# Mutations in a minibinder against a DUF6966 domain-containing protein

A phenylalanine sits directly beside an aspartate on a helix of the target, a DUF6966 domain-containing protein from Burkholderiaceae. Nonpolar and charged groups also mingle across the neighbouring strands and loops, and a helical minibinder of 63 residues meets this surface mainly through its second helix. All structures and binding effects described here are computed, and experiments would be needed to confirm them.

Target sequence: MNKLTALDQLIEALEKLVALLVLDPGCQWTRKFKSDLVWARQLRAGPVAARGLADLSSSIRHVYGGMGSFNDYAPAAYESTTGRYTLIPGTEDFDMVRSEVFDLALTLIATEP

Starting binder: SALERLRRALERGRGDPPGVARIRLLLRIARRNGEVTDEEYEELSREVVRVLEEAREAARRAR

Co-folded model of the target and the binder:
Amino acid sequence: MNKLTALDQLIEALEKLVALLVLDPGCQWTRKFKSDLVWARQLRAGPVAARGLADLSSSIRHVYGGMGSFNDYAPAAYESTTGRYTLIPGTEDFDMVRSEVFDLALTLIATEP
Amino acid sequence: SALERLRRALERGRGDPPGVARIRLLLRIARRNGEVTDEEYEELSREVVRVLEEAREAARRAR
């Protein structure tokens, strides 16, 4: 996949991700990914340089870590009547979208065979 | 138990990547609700990752 196609797909994936994150008002990563989305759009609108793609990729991948990171997050709401957390309705695809964003961020810096 | 239900759901969903990805979310919620231990969470998380990697590899071979 060429890098301009990957950037276009990443913008679409970030749009989907932000739409899911806003369903959880307590999500601590929403502002960060909104910022990455704005940055990706700015890169696409001008001359696209490898350093710009690498910097965007690093910014995105930085939060994909271990315990406590974005990888350990699930969009859940507390139900006071049951005392339990449940998945927020409409976020059933969240994990697939989260993984898509990471994979596309990697593609921005990958060498195509 | 929650662990047993999640394991059964994972086995039933092995050919369904969206269903497996949803199981990963439910596993994290089960941990947050205290329904699985940290050790159980880590073990099943590795199994879910392995199933998703198998699905991704199959998709690559199909290209």

At the start, binder L25 rests against target A74, L87, F94 and D95, while binder I29 and N33 lie along the strand spanning target R84 to L87. Binder R24, R31 and E35 form salt bridges with target D95, D72 and R84, respectively. Every mutation is in the binder, and each candidate is made from the running best and compared with it.

## R22H, R24H and I29Y

With R22H, R24H and I29Y, predicted binding is greatly reduced. In the starting design, binder R22 grazes target L87 and E92, binder R24 pairs with target D95, and binder I29 fits against target A76 and Y85 to L87. The candidate has no reliable bound arrangement. A mostly neutral histidine may fail to hold the aspartate, or tyrosine may crowd the strand.

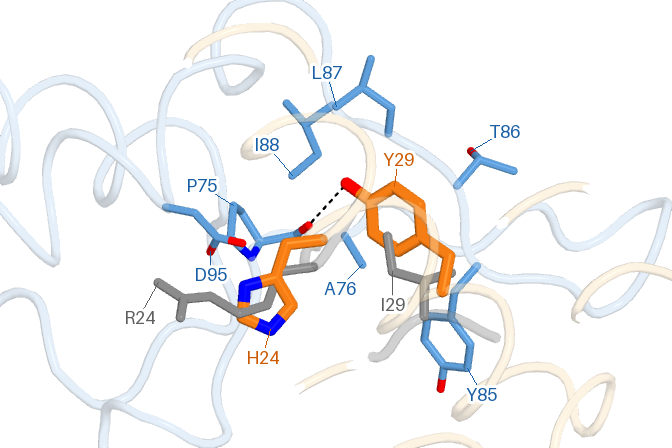
I29Y and R24H are shown with target A76, Y85, L87 and D95, with old side chains gray, new ones orange and target residues blue. In every panel, a dashed line is a polar contact in that particular model; some don't hold up in repeat predictions, and the text doesn't count them.

## P17L and R22M

The candidate carrying P17L and R22M is expected to be a much stronger binder. Binder P17 has no lasting target contact, whereas L17 lies against target M96, which also gains binder A21 as a partner and loses binder P18. Binder M22 settles onto target L87 and E92, which arginine only brushes. Added nonpolar contact probably helps, although the mutations cannot be credited separately. Both are carried forward.

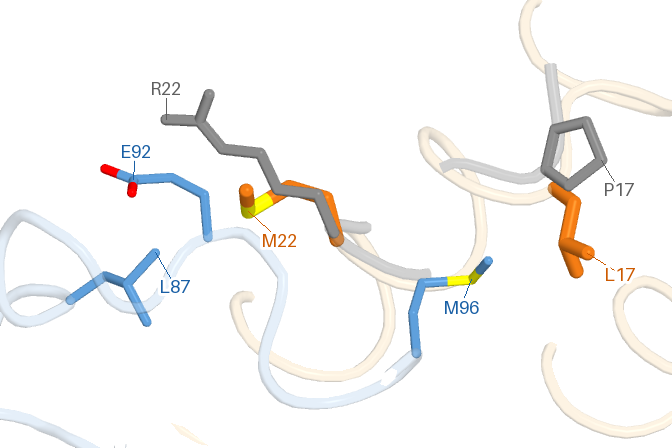
R22M and P17L are shown with target L87, E92 and M96.

## A21L, N33S and E42K

Combining A21L, N33S and E42K sharply reduces predicted binding. In the running best, binder A21 sits against target D95 and M96, and binder E42 touches target M67. Binder N33 contacts target R84 and Y85 and hydrogen-bonds to the Y85 backbone. Serine may be too short to keep that bond, but the candidate's placement is uncertain and any of the mutations could contribute.

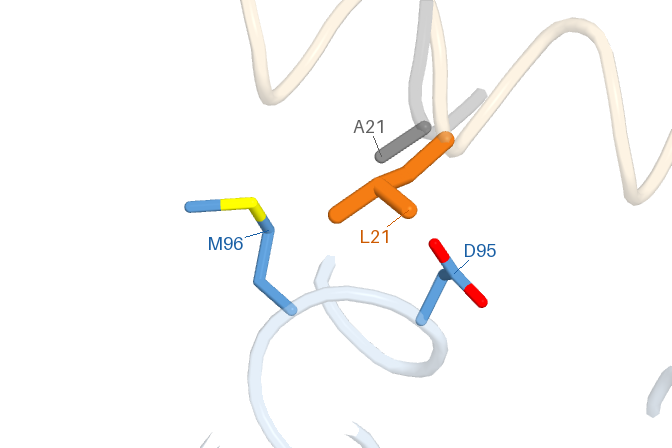
A21L is overlaid on the earlier design's pose beside target D95 and M96.

## M22E, R31K and N33V

M22E, R31K and N33V together are expected to give a far weaker binder. Beforehand, binder M22 contacts target L87 and E92, and binder R31 touches target M67 and pairs with target D72. No dependable complex emerges afterwards, so the causes are inferred: glutamate could repel target E92, lysine has less reach than arginine, and a valine side chain cannot hydrogen-bond to the backbone of target Y85.

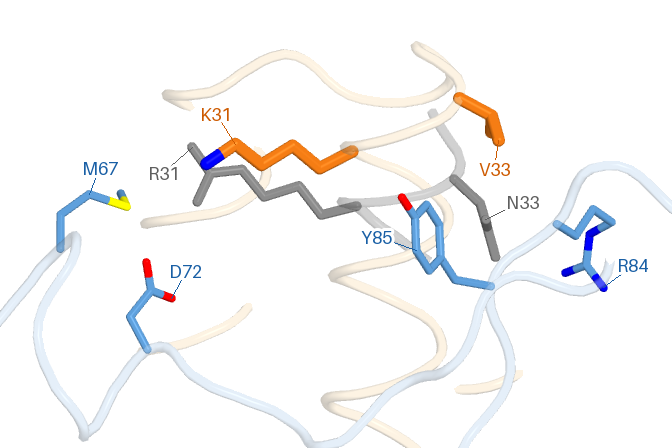
N33V and R31K are overlaid on the earlier pose with target M67, D72, R84 and Y85.

## R24E and R32E

Predicted binding falls steeply with R24E and R32E. The original arginines supply a salt bridge to target D95 and a contact with target Y85, respectively, and the candidate cannot be placed with confidence. Reversing the charge at binder position 24 plausibly turns attraction to the aspartate into repulsion, though R32E may add to the loss.

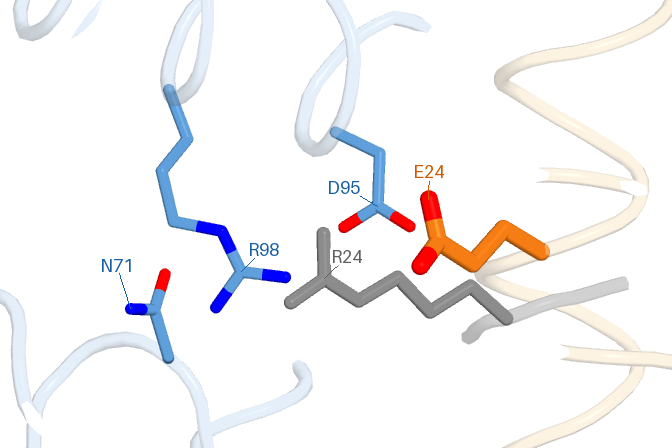
R24E is shown with target N71, D95 and R98.

## L25T

L25T alone greatly reduces predicted binding. Leucine sits firmly against target A74, L87, F94 and D95, but threonine only skims them. Nearby contacts shift too, with binder L17 leaving target M96 and binder M22 leaving target L87. The shorter, more polar side chain appears unable to fill this largely hydrophobic patch.

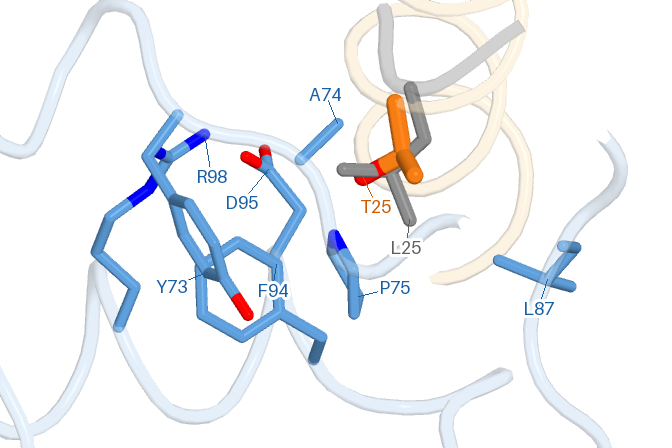
L25T is shown with target A74, L87, F94, D95 and their neighbours.

## G13F, L26A and L44F

With G13F, L26A and L44F, the candidate is expected to be a much weaker binder. These positions lie in the binder's first, second and third helices, and none steadily touches the target in the running best. The candidate lacks a well-defined binding mode, which direct contacts do not explain. Disturbed packing within the binder is one possibility.

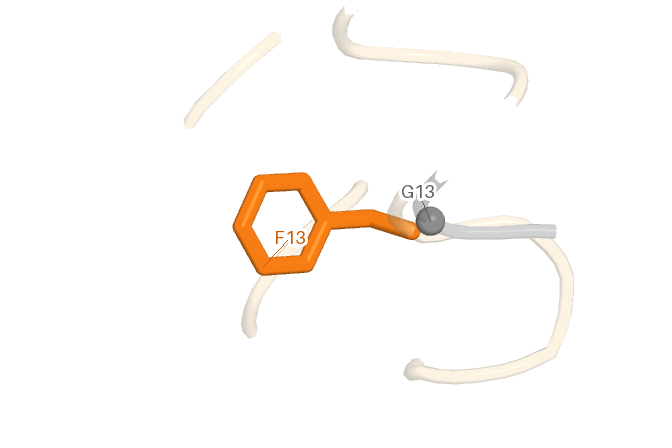
G13F is overlaid on the earlier pose, with no target residue close enough to draw.

## L17Y, I29R and R32K

L17Y, I29R and R32K leave predicted binding much reduced. In the running best, binder L17 covers target M96, binder I29 nestles among target A74, A76 and Y85 to L87, and binder R32 leans on target Y85. The new contacts are unresolved. Burying a charged arginine in place of isoleucine could be costly, but its effect is not isolated.

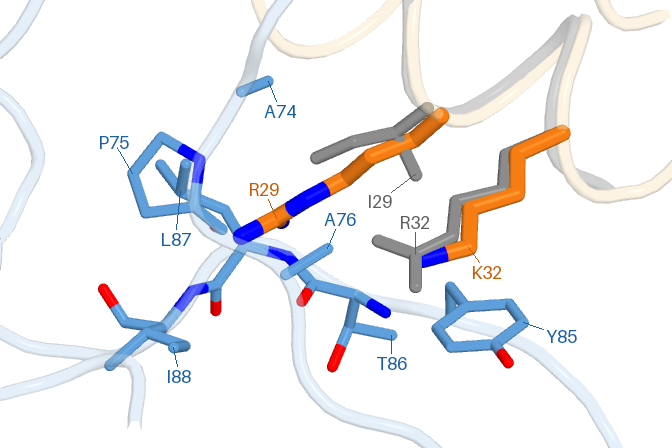
I29R and R32K are overlaid on the earlier pose with target A74, A76, Y85, T86 and L87.

## G13F, L26A and R28L

Predicted binding is improved by G13F, L26A and R28L. Binder L28 keeps the arginine's packing against target D72 and A74, while giving up its salt bridge and backbone hydrogen bond to D72. Binder R24 gains a hydrogen bond to the backbone of target N71, and binder L25 loses contact with target A74. Binder F13 and A26 make no steady target contact.

Leucine may suit the small nonpolar surface of target A74. However, the earlier candidate with G13F and L26A also carries L44F, so the comparison does not isolate R28L. All three mutations join the running best.

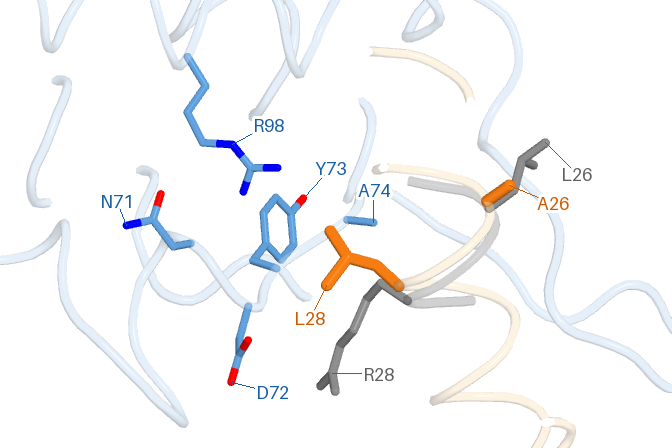
R28L and L26A are shown with target N71, D72, Y73, A74 and R98.

## G19S

G19S leaves predicted binding essentially unchanged. Neither glycine nor serine at this position in the binder's second helix engages the target consistently, which fits a neutral result. The running best keeps glycine.

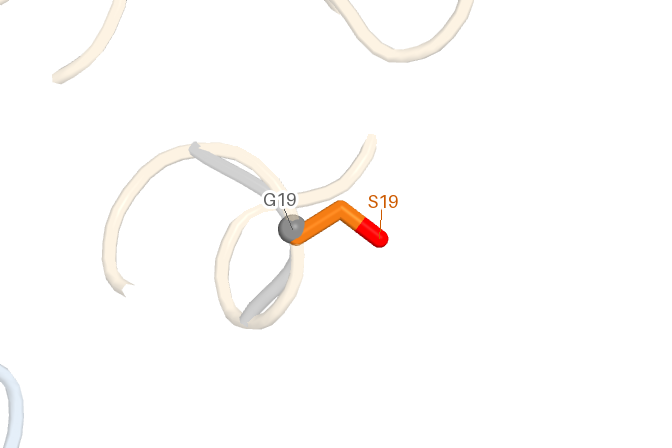
G19S is shown with no target residue near enough to draw.

## A55L

The A55L candidate is expected to be a stronger binder. Position 55, in the binder's third helix, has no steady target contact before or after, but adjacent binder R56 gains a salt bridge to target D95 and packing against target S99. The benefit therefore seems indirect, perhaps arising from how leucine seats the helix. A55L is carried forward.

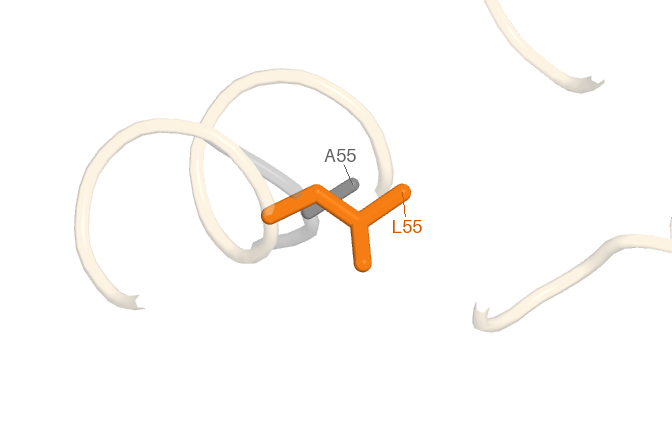
A55L is shown with no target residue within drawing range.

## R24K and L25V

With R24K and L25V, predicted binding is reduced. Binder K24 preserves the salt bridge to target D95 but lacks arginine's hydrogen bond to the backbone of target N71. Binder V25 only grazes target L87, F94 and D95, where leucine makes full contact. Both mutations conserve chemical character while shortening reach, and either could account for the loss.

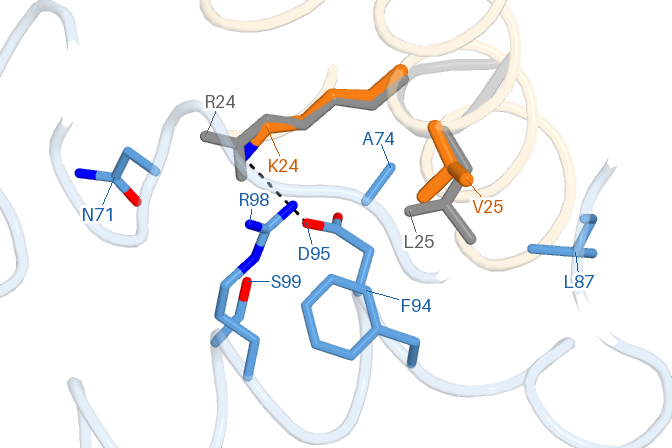
L25V and R24K are shown with target N71, L87, F94, D95 and their neighbours.

## L17F and L28M

A much weaker binder is expected from L17F and L28M. Like the leucines they replace, binder F17 contacts target M96 and binder M28 contacts target D72 and A74. Elsewhere, binder P18 replaces binder A21 against target M96, and binder R56 moves from target D95 and S99 to D103. These shifts suggest an altered fit, though they do not clearly explain so large a loss.

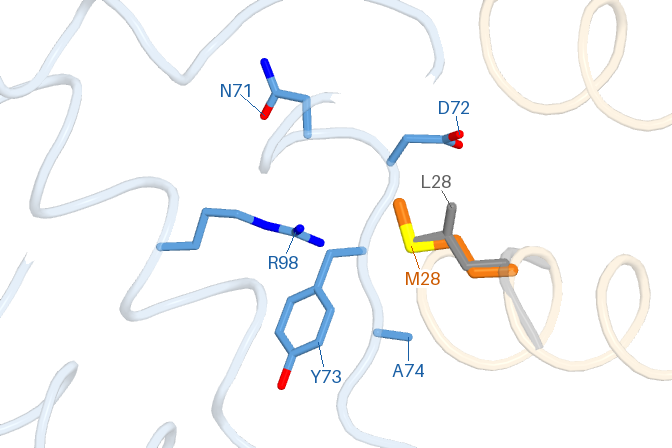
L28M is shown with target N71, D72, Y73, A74 and R98.

## L25N, L28R and S45D

L25N, L28R and S45D reduce predicted binding severely. In the running best, binder L25 covers target L87, F94 and D95, binder L28 meets target D72 and A74, and binder S45 has no regular target partner. The candidate finds no convincing orientation. Polar asparagine on the hydrophobic patch is a likely contributor, consistent with L25T.

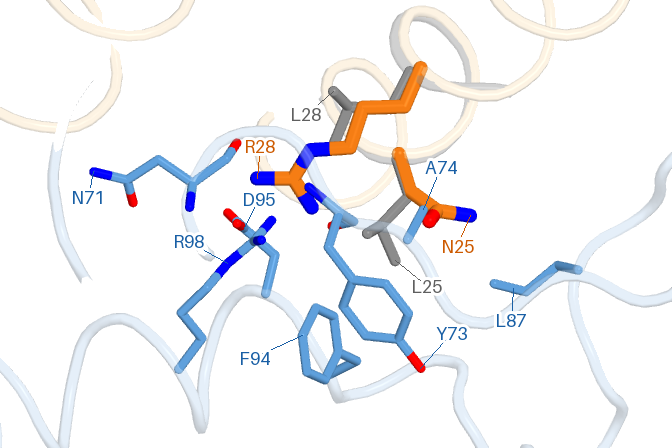
L25N and L28R are overlaid on the earlier pose with target A74, L87, F94 and D95.

## R32L

Predicted binding is about the same with R32L. Leucine lies against target Y85 as arginine does, although binder I29 loses contact with target A76. The tyrosine ring appears to need a hydrocarbon surface here more than a positive charge. The mutation is not retained.

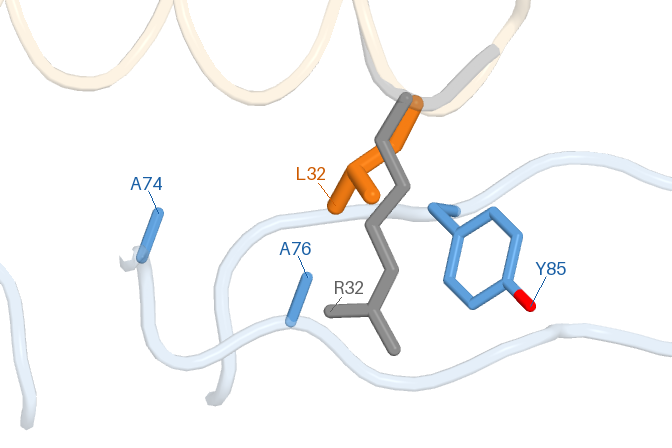
R32L is shown with target A74, A76 and Y85.

## A21R and R31K

A21R with R31K leaves predicted binding roughly unchanged. Binder R21 keeps alanine's contacts with target D95 and M96, adding a salt bridge to D95 and hydrogen bonds to its backbone and to target S99. In exchange, binder K31 lacks arginine's salt bridge to target D72, binder L17 leaves target M96, and binder R56 trades its bonds with target D95 and S99 for D103. Gains and losses may cancel, and neither mutation is kept.

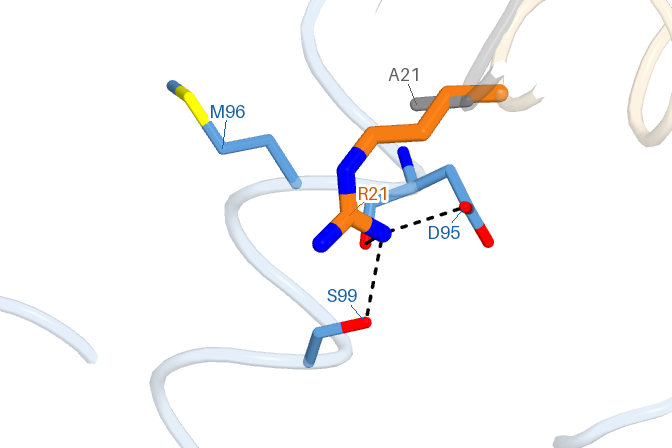
A21R is shown with target D95, M96 and S99.

## R24M

R24M on its own is expected to yield a far weaker binder. Despite the nearby positive charge of target R98, binder R24 pairs with target D95 and hydrogen-bonds to the backbone of target N71. Methionine's side chain can supply neither interaction, which probably explains why the candidate has no reliable placement.

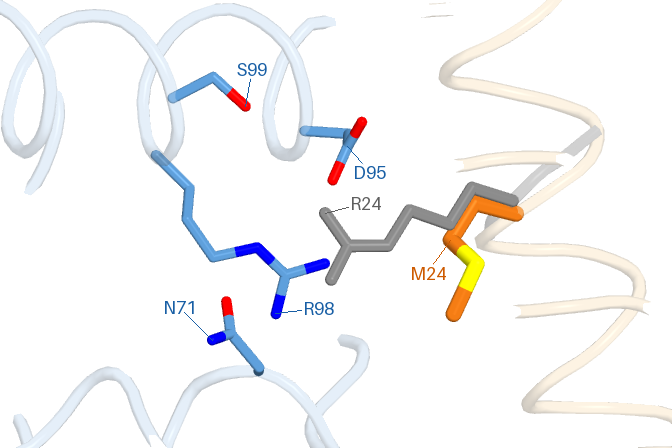
R24M is overlaid on the earlier pose with target N71, D95, R98 and S99.

## G13F, P17L, R22M, L26A, R28L and A55L together

The overall best design carries these six mutations. Its modelled interface is confident, and its predicted binding is greatly improved over the start.

Final binder: SALERLRRALERFRGDLPGVAMIRLALLIARRNGEVTDEEYEELSREVVRVLEELREAARRAR

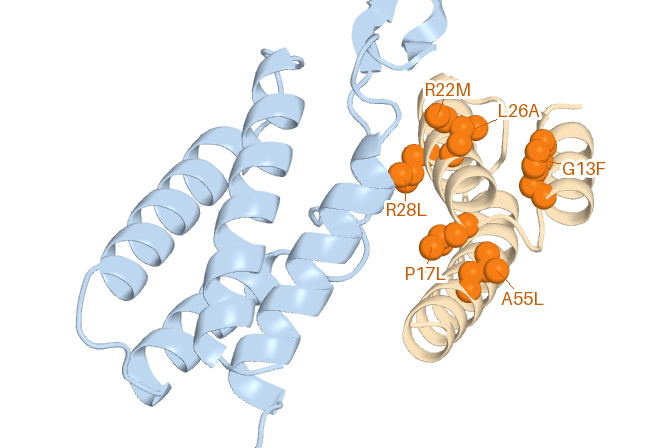
The whole final complex is shown with the target pale blue, the binder pale orange and side chains that differ from the start as orange spheres.

The predictions favor a hydrophobic stripe along the binder's second helix, bordered by long, positively charged side chains. Single mutations give the clearest support to binder L25, against target L87 and F94, and to binder R24, which reaches target D95 and the N71 backbone. Combined mutations suggest keeping binder L17 on target M96, binder M22 on target L87 and E92, binder L28 on target D72 and A74, and binder I29 and N33 along the strand around target Y85.

At the edges, the favored design pairs binder R31, E35, R56 and R60 with target D72, R84, D95 and D103, respectively. Binder position 32 accepts arginine or leucine, and leucine at binder position 55 appears to help indirectly. The predictions argue against short or polar side chains at binder position 25 and against removing the positive charge at 24. More tentatively, they disfavor aromatic residues at binder position 17, bulky or charged ones at 29, and replacement of the asparagine at 33.